Designing a nanobody against a MarR family regulator

A protein surface that mixes acidic side chains with proline and aromatic rings poses a double problem: a binder must cover the rings while giving polar partners to the charges it shields from water. The target here, a MarR family transcriptional regulator from Nocardiaceae, presents such a surface.

Target sequence: MRVTLQSTGDAPAPEVWERYMDPTVWKTWAPQIMGVEYRGERLDSDTSGRVLGPFGVPIDFEVHSVDEHSWTWAWSAWFQNRAIGVDLTHGVVSRPSGTRAWITIDGPLPLVLPYLPIAKFALGRLCAQ

Starting nanobody: QVQLQESGGGLVQAGGSLRLSCAVSGIISRFKFFYWYRQAPGKQRELVAIITKYGGTGYADSAKGRFTISRDNTKNTVYLQMDNLKPEDTAVYYCNARRGKRDYWGQGTQVTVSS

The two are predicted to dock like this:
């Protein structure tokens, strides 16, 4: 199942991009994230980490690409093994007054479908001032 | 305590250029974001440009293609290069930085563009 969501908000696009690039602030806009374990100050291609979900459930991840010129990045996240996981791509686009952010989620229907409302809510918070 | 001081404003004819400077009394590499705002008489303060510590930039549509924000970490200074100035660019220009919940503003510099 592959789904693309988008949201808009008043935050300037460079601020929104930095919110993606700094895992220490993910919990401030993504309500499903309780914490992040990541080596480094900034997301980079071919790196790995761990998101702590609700109740401390560990979700491992791998960052595949970060493109500072197009403001796009891609990663995979999974529980225990990669079959219980999704592939994600994100982008940030400047608007005359703020930002549009999008996410493409690709994975098994039972994982993707329940996540859509949470992802949409988080995307809105990501773009808010 | 961090202090911001703008300079480089003045009177210029339409089509001219000015370079604004924002001198920071601390180490600017500790701030993720610096902003230039402007406020014309009777109007709300508006964002003109933003720069991140990693070099990412954003501009208001009214400034795109004419204004360039930059930073020099060794001089602890943020710049706004303004080219092809128009009378509607007339405003007080403010440098702004944020760190946590603290919001730091300069006192502003007047830019006046005559037709």
């Amino acid at each position: 199942m592959r789904v693309t969501l988008q949201s808009t908000g008043d935050a300037p696009a460079p601020e929104v991009w930095e919110r993606y690039m700094d895992p220490t602030v993910w919990k401030t806009w993504a309500p499903q994230i309780m914490g992040v374990e990541y080596r480094g100050e900034r997301l980079d291609s071919d790196t790995s980490g761990r998101v702590l979900g609700p109740f401390g459930v560990p979700i491992d991840f791998e960052v595949h690409s970060v493109d500072e010129h197009s403001w796009t990045w891609a990663w995979s996240a999974w529980f225990q093994n990669r079959a219980i996981g999704v592939d994600l791509t994100h982008g940030v686009v400047s608007r005359p007054s703020g930002t549009r952010a999008w996410i493409t989620i690709d994975g098994p229907l039972p994982l993707v479908l329940p996540y859509l409302p949470i992802a949409k809510f988080a995307l809105g918070r990501l773009c808010a001032q | 305590q961090v202090q911001l001081q703008e300079s480089g404003g003045g009177l210029v004819q339409a089509g001219g250029s000015l370079r604004l400077s924002c001198a920071v009394s601390g180490i600017i590499s500790r701030f993720k974001f610096f902003y230039w705002y402007r406020q014309a008489p009777g109007k709300q303060r508006e964002l003109v440009a933003i720069i991140t510590k990693y070099g990412g930039t954003g501009y208001a549509d009214s400034a795109k293609g004419r204004f360039t924000i930059s930073r020099d970490n060794t001089k602890n200074t943020v710049y706004l290069q303004m080219d092809n100035l128009k009378p509607e660019d007339t405003a007080v220009y403010y440098c702004n930085a944020r760190r946590g919940k603290r919001d730091y503003w300069g006192q502003g510099t007047q830019v006046t563009v005559s037709s």

All structures and all gains or losses in binding come from computation, and none has been checked by experiment. Residues are numbered sequentially along each chain, not by an antibody scheme. Every swap is in the nanobody, and each mutant is compared with the reference, the best design up to that point.

What does T52K+G56V do in CDR2?

Result: Predicted affinity falls sharply. In the reference, Thr52 rests against the target's Pro14 and Glu18, while Gly56 grazes Pro14. The mutant cannot be placed reliably, so crowding by the larger side chains is only a possible explanation.

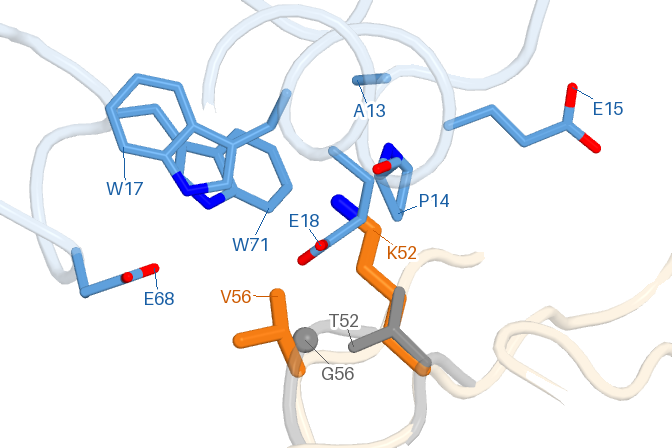
T52K+G56V overlaid on the reference pose near Pro14, Glu18 and Trp71, with old side chains gray, new ones orange and target residues blue. Each close-up shows one of several predicted models, with close polar atoms joined by dashes; the text follows the consensus of the predictions, so the two can differ.

How does K32R+F33N in CDR1 fare?

Result: Computed binding goes far down. Lys32 normally forms a salt bridge with target Asp22, and Phe33 lies against target Glu15 and Glu18. No dependable bound structure emerges. Arginine keeps the charge, making loss of the ring the likelier cause, but the swaps are not tested separately.

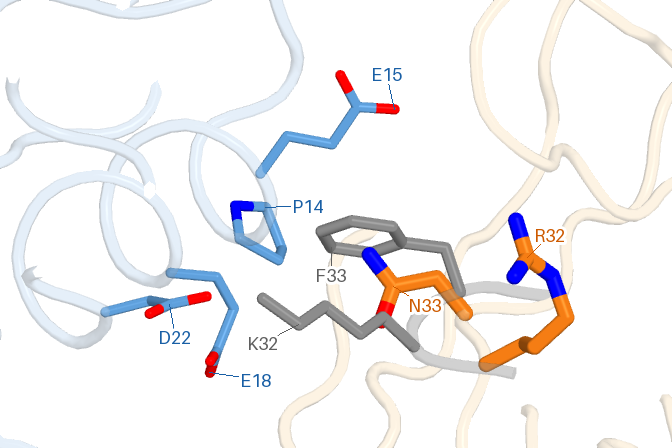
K32R+F33N overlaid on the reference pose, with target Glu15, Glu18 and Asp22.

What follows from F33Y+G58F?

Result: There is a large fall in predicted affinity. The Phe33 ring gains a hydroxyl, and a bulky ring replaces Gly58, which only brushes target Pro14. Either might disturb the fit, but the mutant's placement is too uncertain to tell.

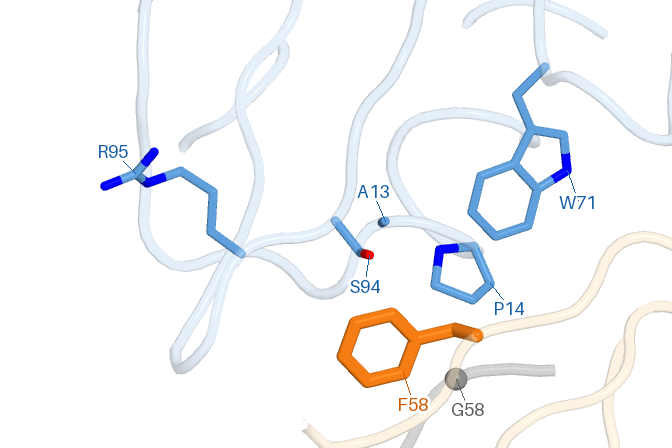
G58F beside target Pro14, Trp71 and Ser94.

What happens with G56L alone?

Result: Computed binding goes down steeply. Where glycine skims target Pro14, leucine reaches Trp17, Glu18, Arg42, Glu68 and Trp71 without settling against any. A greasy side chain may shield the target's charges here while offering little in return.

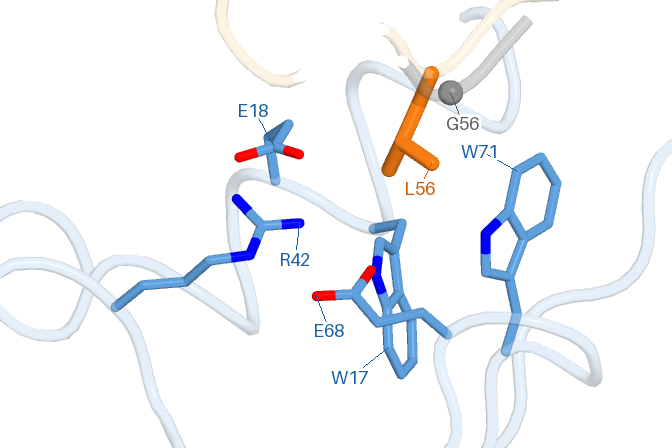
G56L among target Trp17, Glu18, Arg42, Glu68 and Trp71.

How does F33Y+T57I compare with the reference?

Result: Predicted affinity falls a long way. Tyr33 keeps the packing against target Glu15 and Glu18, and Ile57, like threonine, hardly meets target Pro14 and Trp71. The binder's Tyr35, however, stops packing against Glu15. This suggests a local shift, though it does not clearly explain so large a loss.

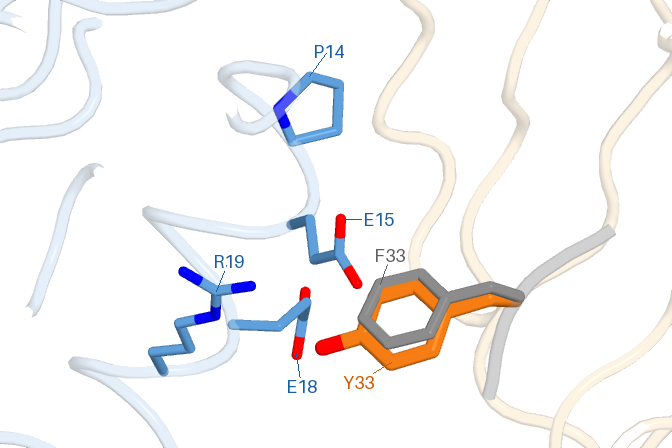
F33Y with target Pro14, Glu15, Glu18 and Arg19.

What is the effect of G56N+T57I?

Result: Predicted affinity rises, and both swaps enter the reference. In place of glycine's faint contact with target Pro14, Asn56 packs against target Trp71 and hydrogen-bonds to it. Position 57 keeps the same marginal contacts. The amide is therefore the plausible source of the gain, although no mutant isolates it.

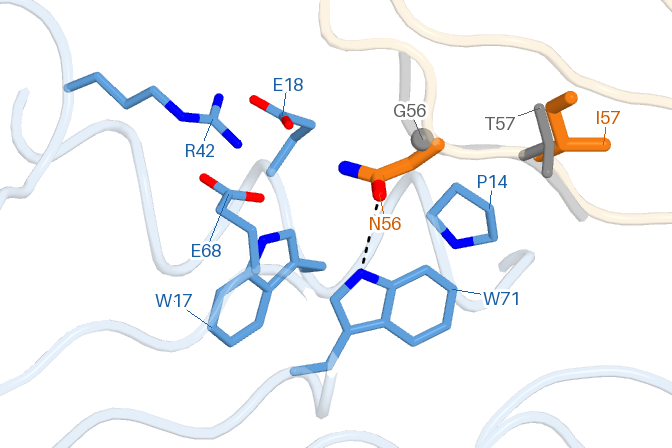
G56N+T57I near target Pro14, Glu68 and Trp71.

What does G58D do?

Result: Computed binding goes up, and Asp58 is carried forward. Glycine scarcely reaches target Pro14, whereas aspartate sits against that ring and hydrogen-bonds to target Ser94. A short polar side chain seems to suit this spot, even one that brings negative charge toward an acidic site.

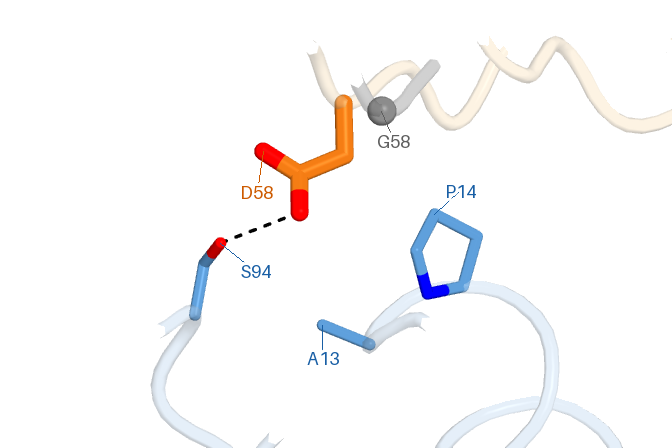
G58D with target Ala13, Pro14 and Ser94.

How does F33Y+Y35I turn out?

Result: Predicted affinity falls heavily. In the reference, Phe33 covers target Glu15 and Glu18, and Tyr35 both leans on Glu15 and hydrogen-bonds to it. An isoleucine side chain cannot make that bond, which may matter, but there is no trustworthy model of the mutant complex.

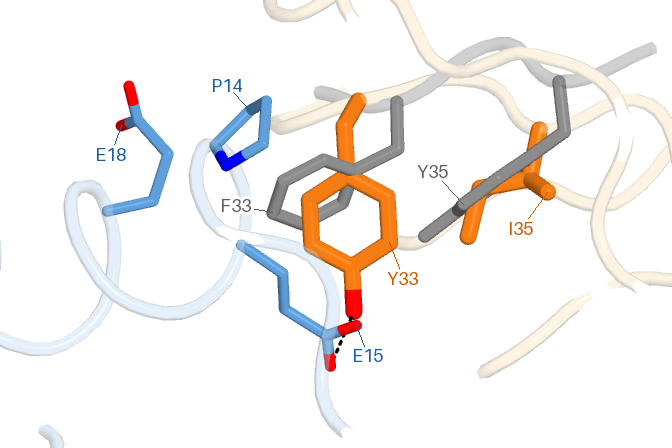
F33Y+Y35I beside target Pro14, Glu15 and Glu18.

What comes of R30S+T52S?

Result: Computed binding goes up, so both serines join the reference. Position 30 has no lasting target contact before or after. Thr52's packing against target Pro14 gives way to a light touch of Ser52 on Glu18, while the binder's Phe33 gains packing on Pro14. Removing a methyl group may let the ring settle closer, but the credit cannot be divided between the swaps.

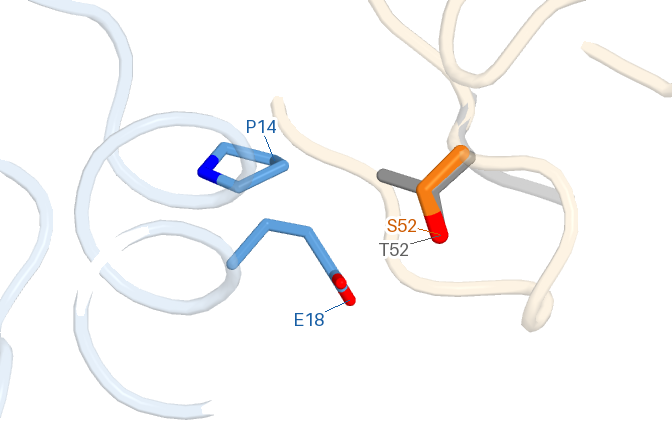
T52S near target Pro14 and Glu18.

What does F33S change?

Result: The fall in predicted affinity is large. Phe33 now spans target Pro14, Glu15 and Glu18, and with serine there the nanobody finds no convincing position. The broad ring probably covers the proline and the glutamates' carbon stems in a way that serine cannot.

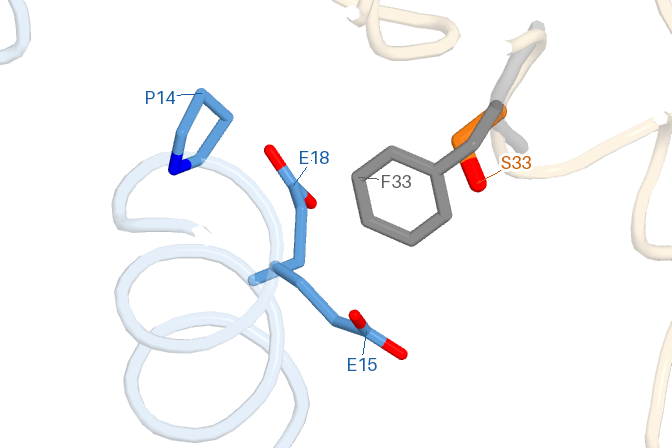
F33S facing target Pro14, Glu15 and Glu18.

How does Y35R+N56M fare?

Result: Computed binding goes down sharply. Arg35 exchanges tyrosine's hydrogen bond and packing at target Glu15 for a salt bridge. Met56 presses against target Trp17, Glu68 and Trp71, but lacks the hydrogen bonds that Asn56 makes to Glu68 and Trp71 in this reference. The new contacts apparently fail to repay those lost, though either swap could be responsible.

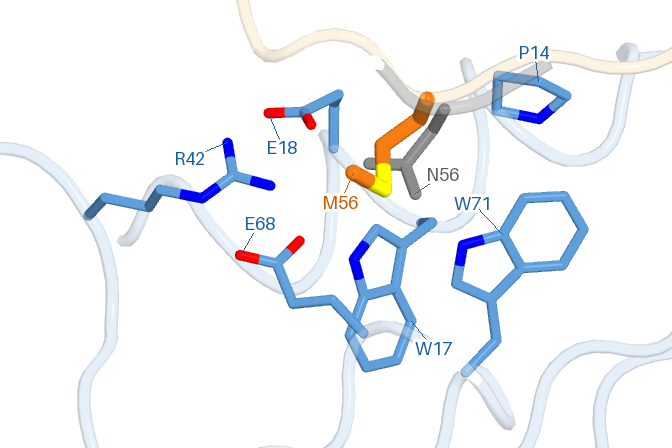
N56M among target Trp17, Glu68 and Trp71.

What happens with I57Y+D58G?

Result: Predicted affinity falls steeply. Tyr57 stays as loosely engaged with target Pro14 and Trp71 as isoleucine is. Gly58 gives up the packing on Pro14 and the bond to target Ser94. Undoing the earlier gain at position 58 probably explains at least part of the loss.

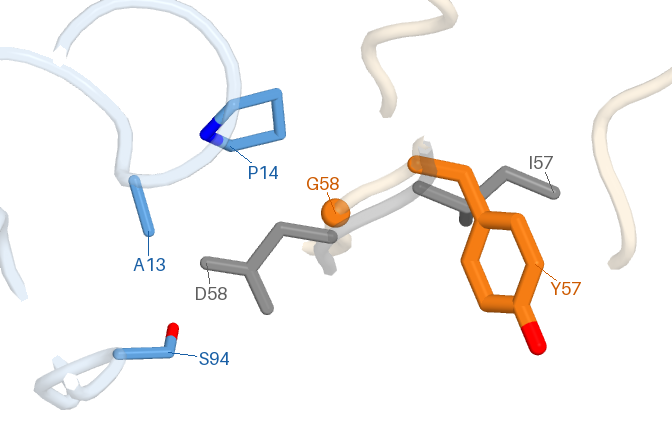
I57Y+D58G with target Ala13, Pro14 and Ser94.

What is the effect of Y35D+D58N?

Result: Computed binding goes far down. The reference pairs Tyr35 with target Glu15, and Asp58 with target Pro14 and Ser94, but the mutant's contacts cannot be read with confidence. Repulsion between Asp35 and Glu15 is a reasonable guess, and the effect of Asn58 alone is unknown.

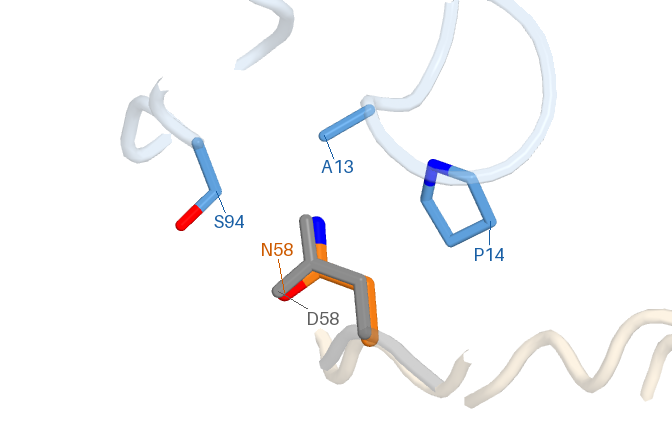
D58N near target Ala13, Pro14 and Ser94.

What does R98Y do in CDR3?

Result: Predicted affinity falls, though less severely than in the preceding mutant. Arg98 forms a salt bridge with target Glu15, while neutral tyrosine holds no stable contact. The bridge from binder Lys32 to target Asp22 also disappears, suggesting that Arg98 helps steady the wider interface.

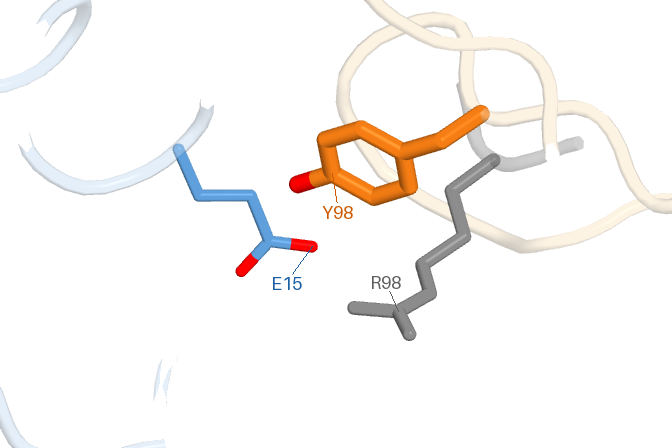
R98Y beside target Glu15.

How does N56I+D58G turn out?

Result: Computed binding goes down by a wide margin. Ile56 lies against target Pro14, Trp17, Glu68 and Trp71 but loses asparagine's hydrogen bonds. Gly58 again forfeits the bond to target Ser94 and most of the contact with Pro14. Extra nonpolar contact seems a poor substitute for these combined losses.

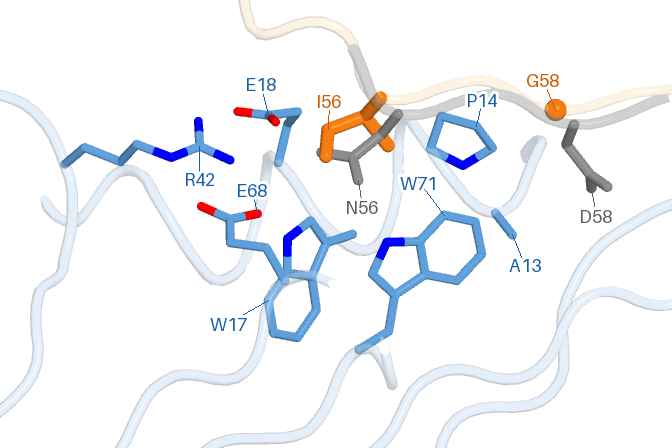
N56I+D58G with target Pro14, Trp17, Glu68, Trp71 and Ser94.

The best design overall carries R30S+T52S+G56N+T57I+G58D, and its predicted affinity is far above that of the starting nanobody.

Final nanobody: QVQLQESGGGLVQAGGSLRLSCAVSGIISSFKFFYWYRQAPGKQRELVAIISKYGNIDYADSAKGRFTISRDNTKNTVYLQMDNLKPEDTAVYYCNARRGKRDYWGQGTQVTVSS

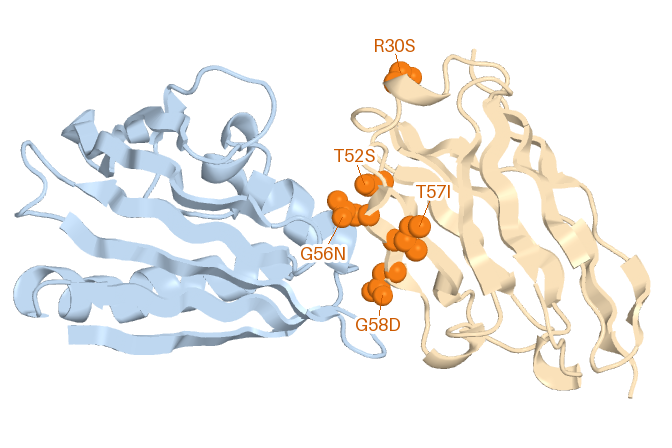
The whole final complex, with the target pale blue, the binder pale orange and side chains that differ from the start as orange spheres.

The predictions favor a binder that covers the target helix bearing Pro14, Glu15 and Glu18 with aromatic rings: Phe33 across these residues, Tyr35 hydrogen-bonded to Glu15, and Tyr54 against Glu18 and nearby Arg42. Positive side chains complement the acids, with binder Arg98 meeting Glu15 and Lys32 meeting Asp22. Binder Leu47 and Ile50 cover target Pro12, and Asp61 rests on target Pro96, although these positions, like Tyr54, are never varied.

In CDR2, the models prefer compact polar side chains: Asn56 for target Glu68 and Trp71, and Asp58 for target Pro14 and Ser94. A small residue at 52 may help, while Ser30 and Ile57 have no demonstrated benefit of their own. The changes to avoid are hydrophobic residues at 56, a return to glycine at 58, loss of the charge at 98, and replacement of Phe33 or Tyr35. Even the conservative F33Y appears only in mutants with lower predicted affinity, though this warning, like several others, rests on paired swaps.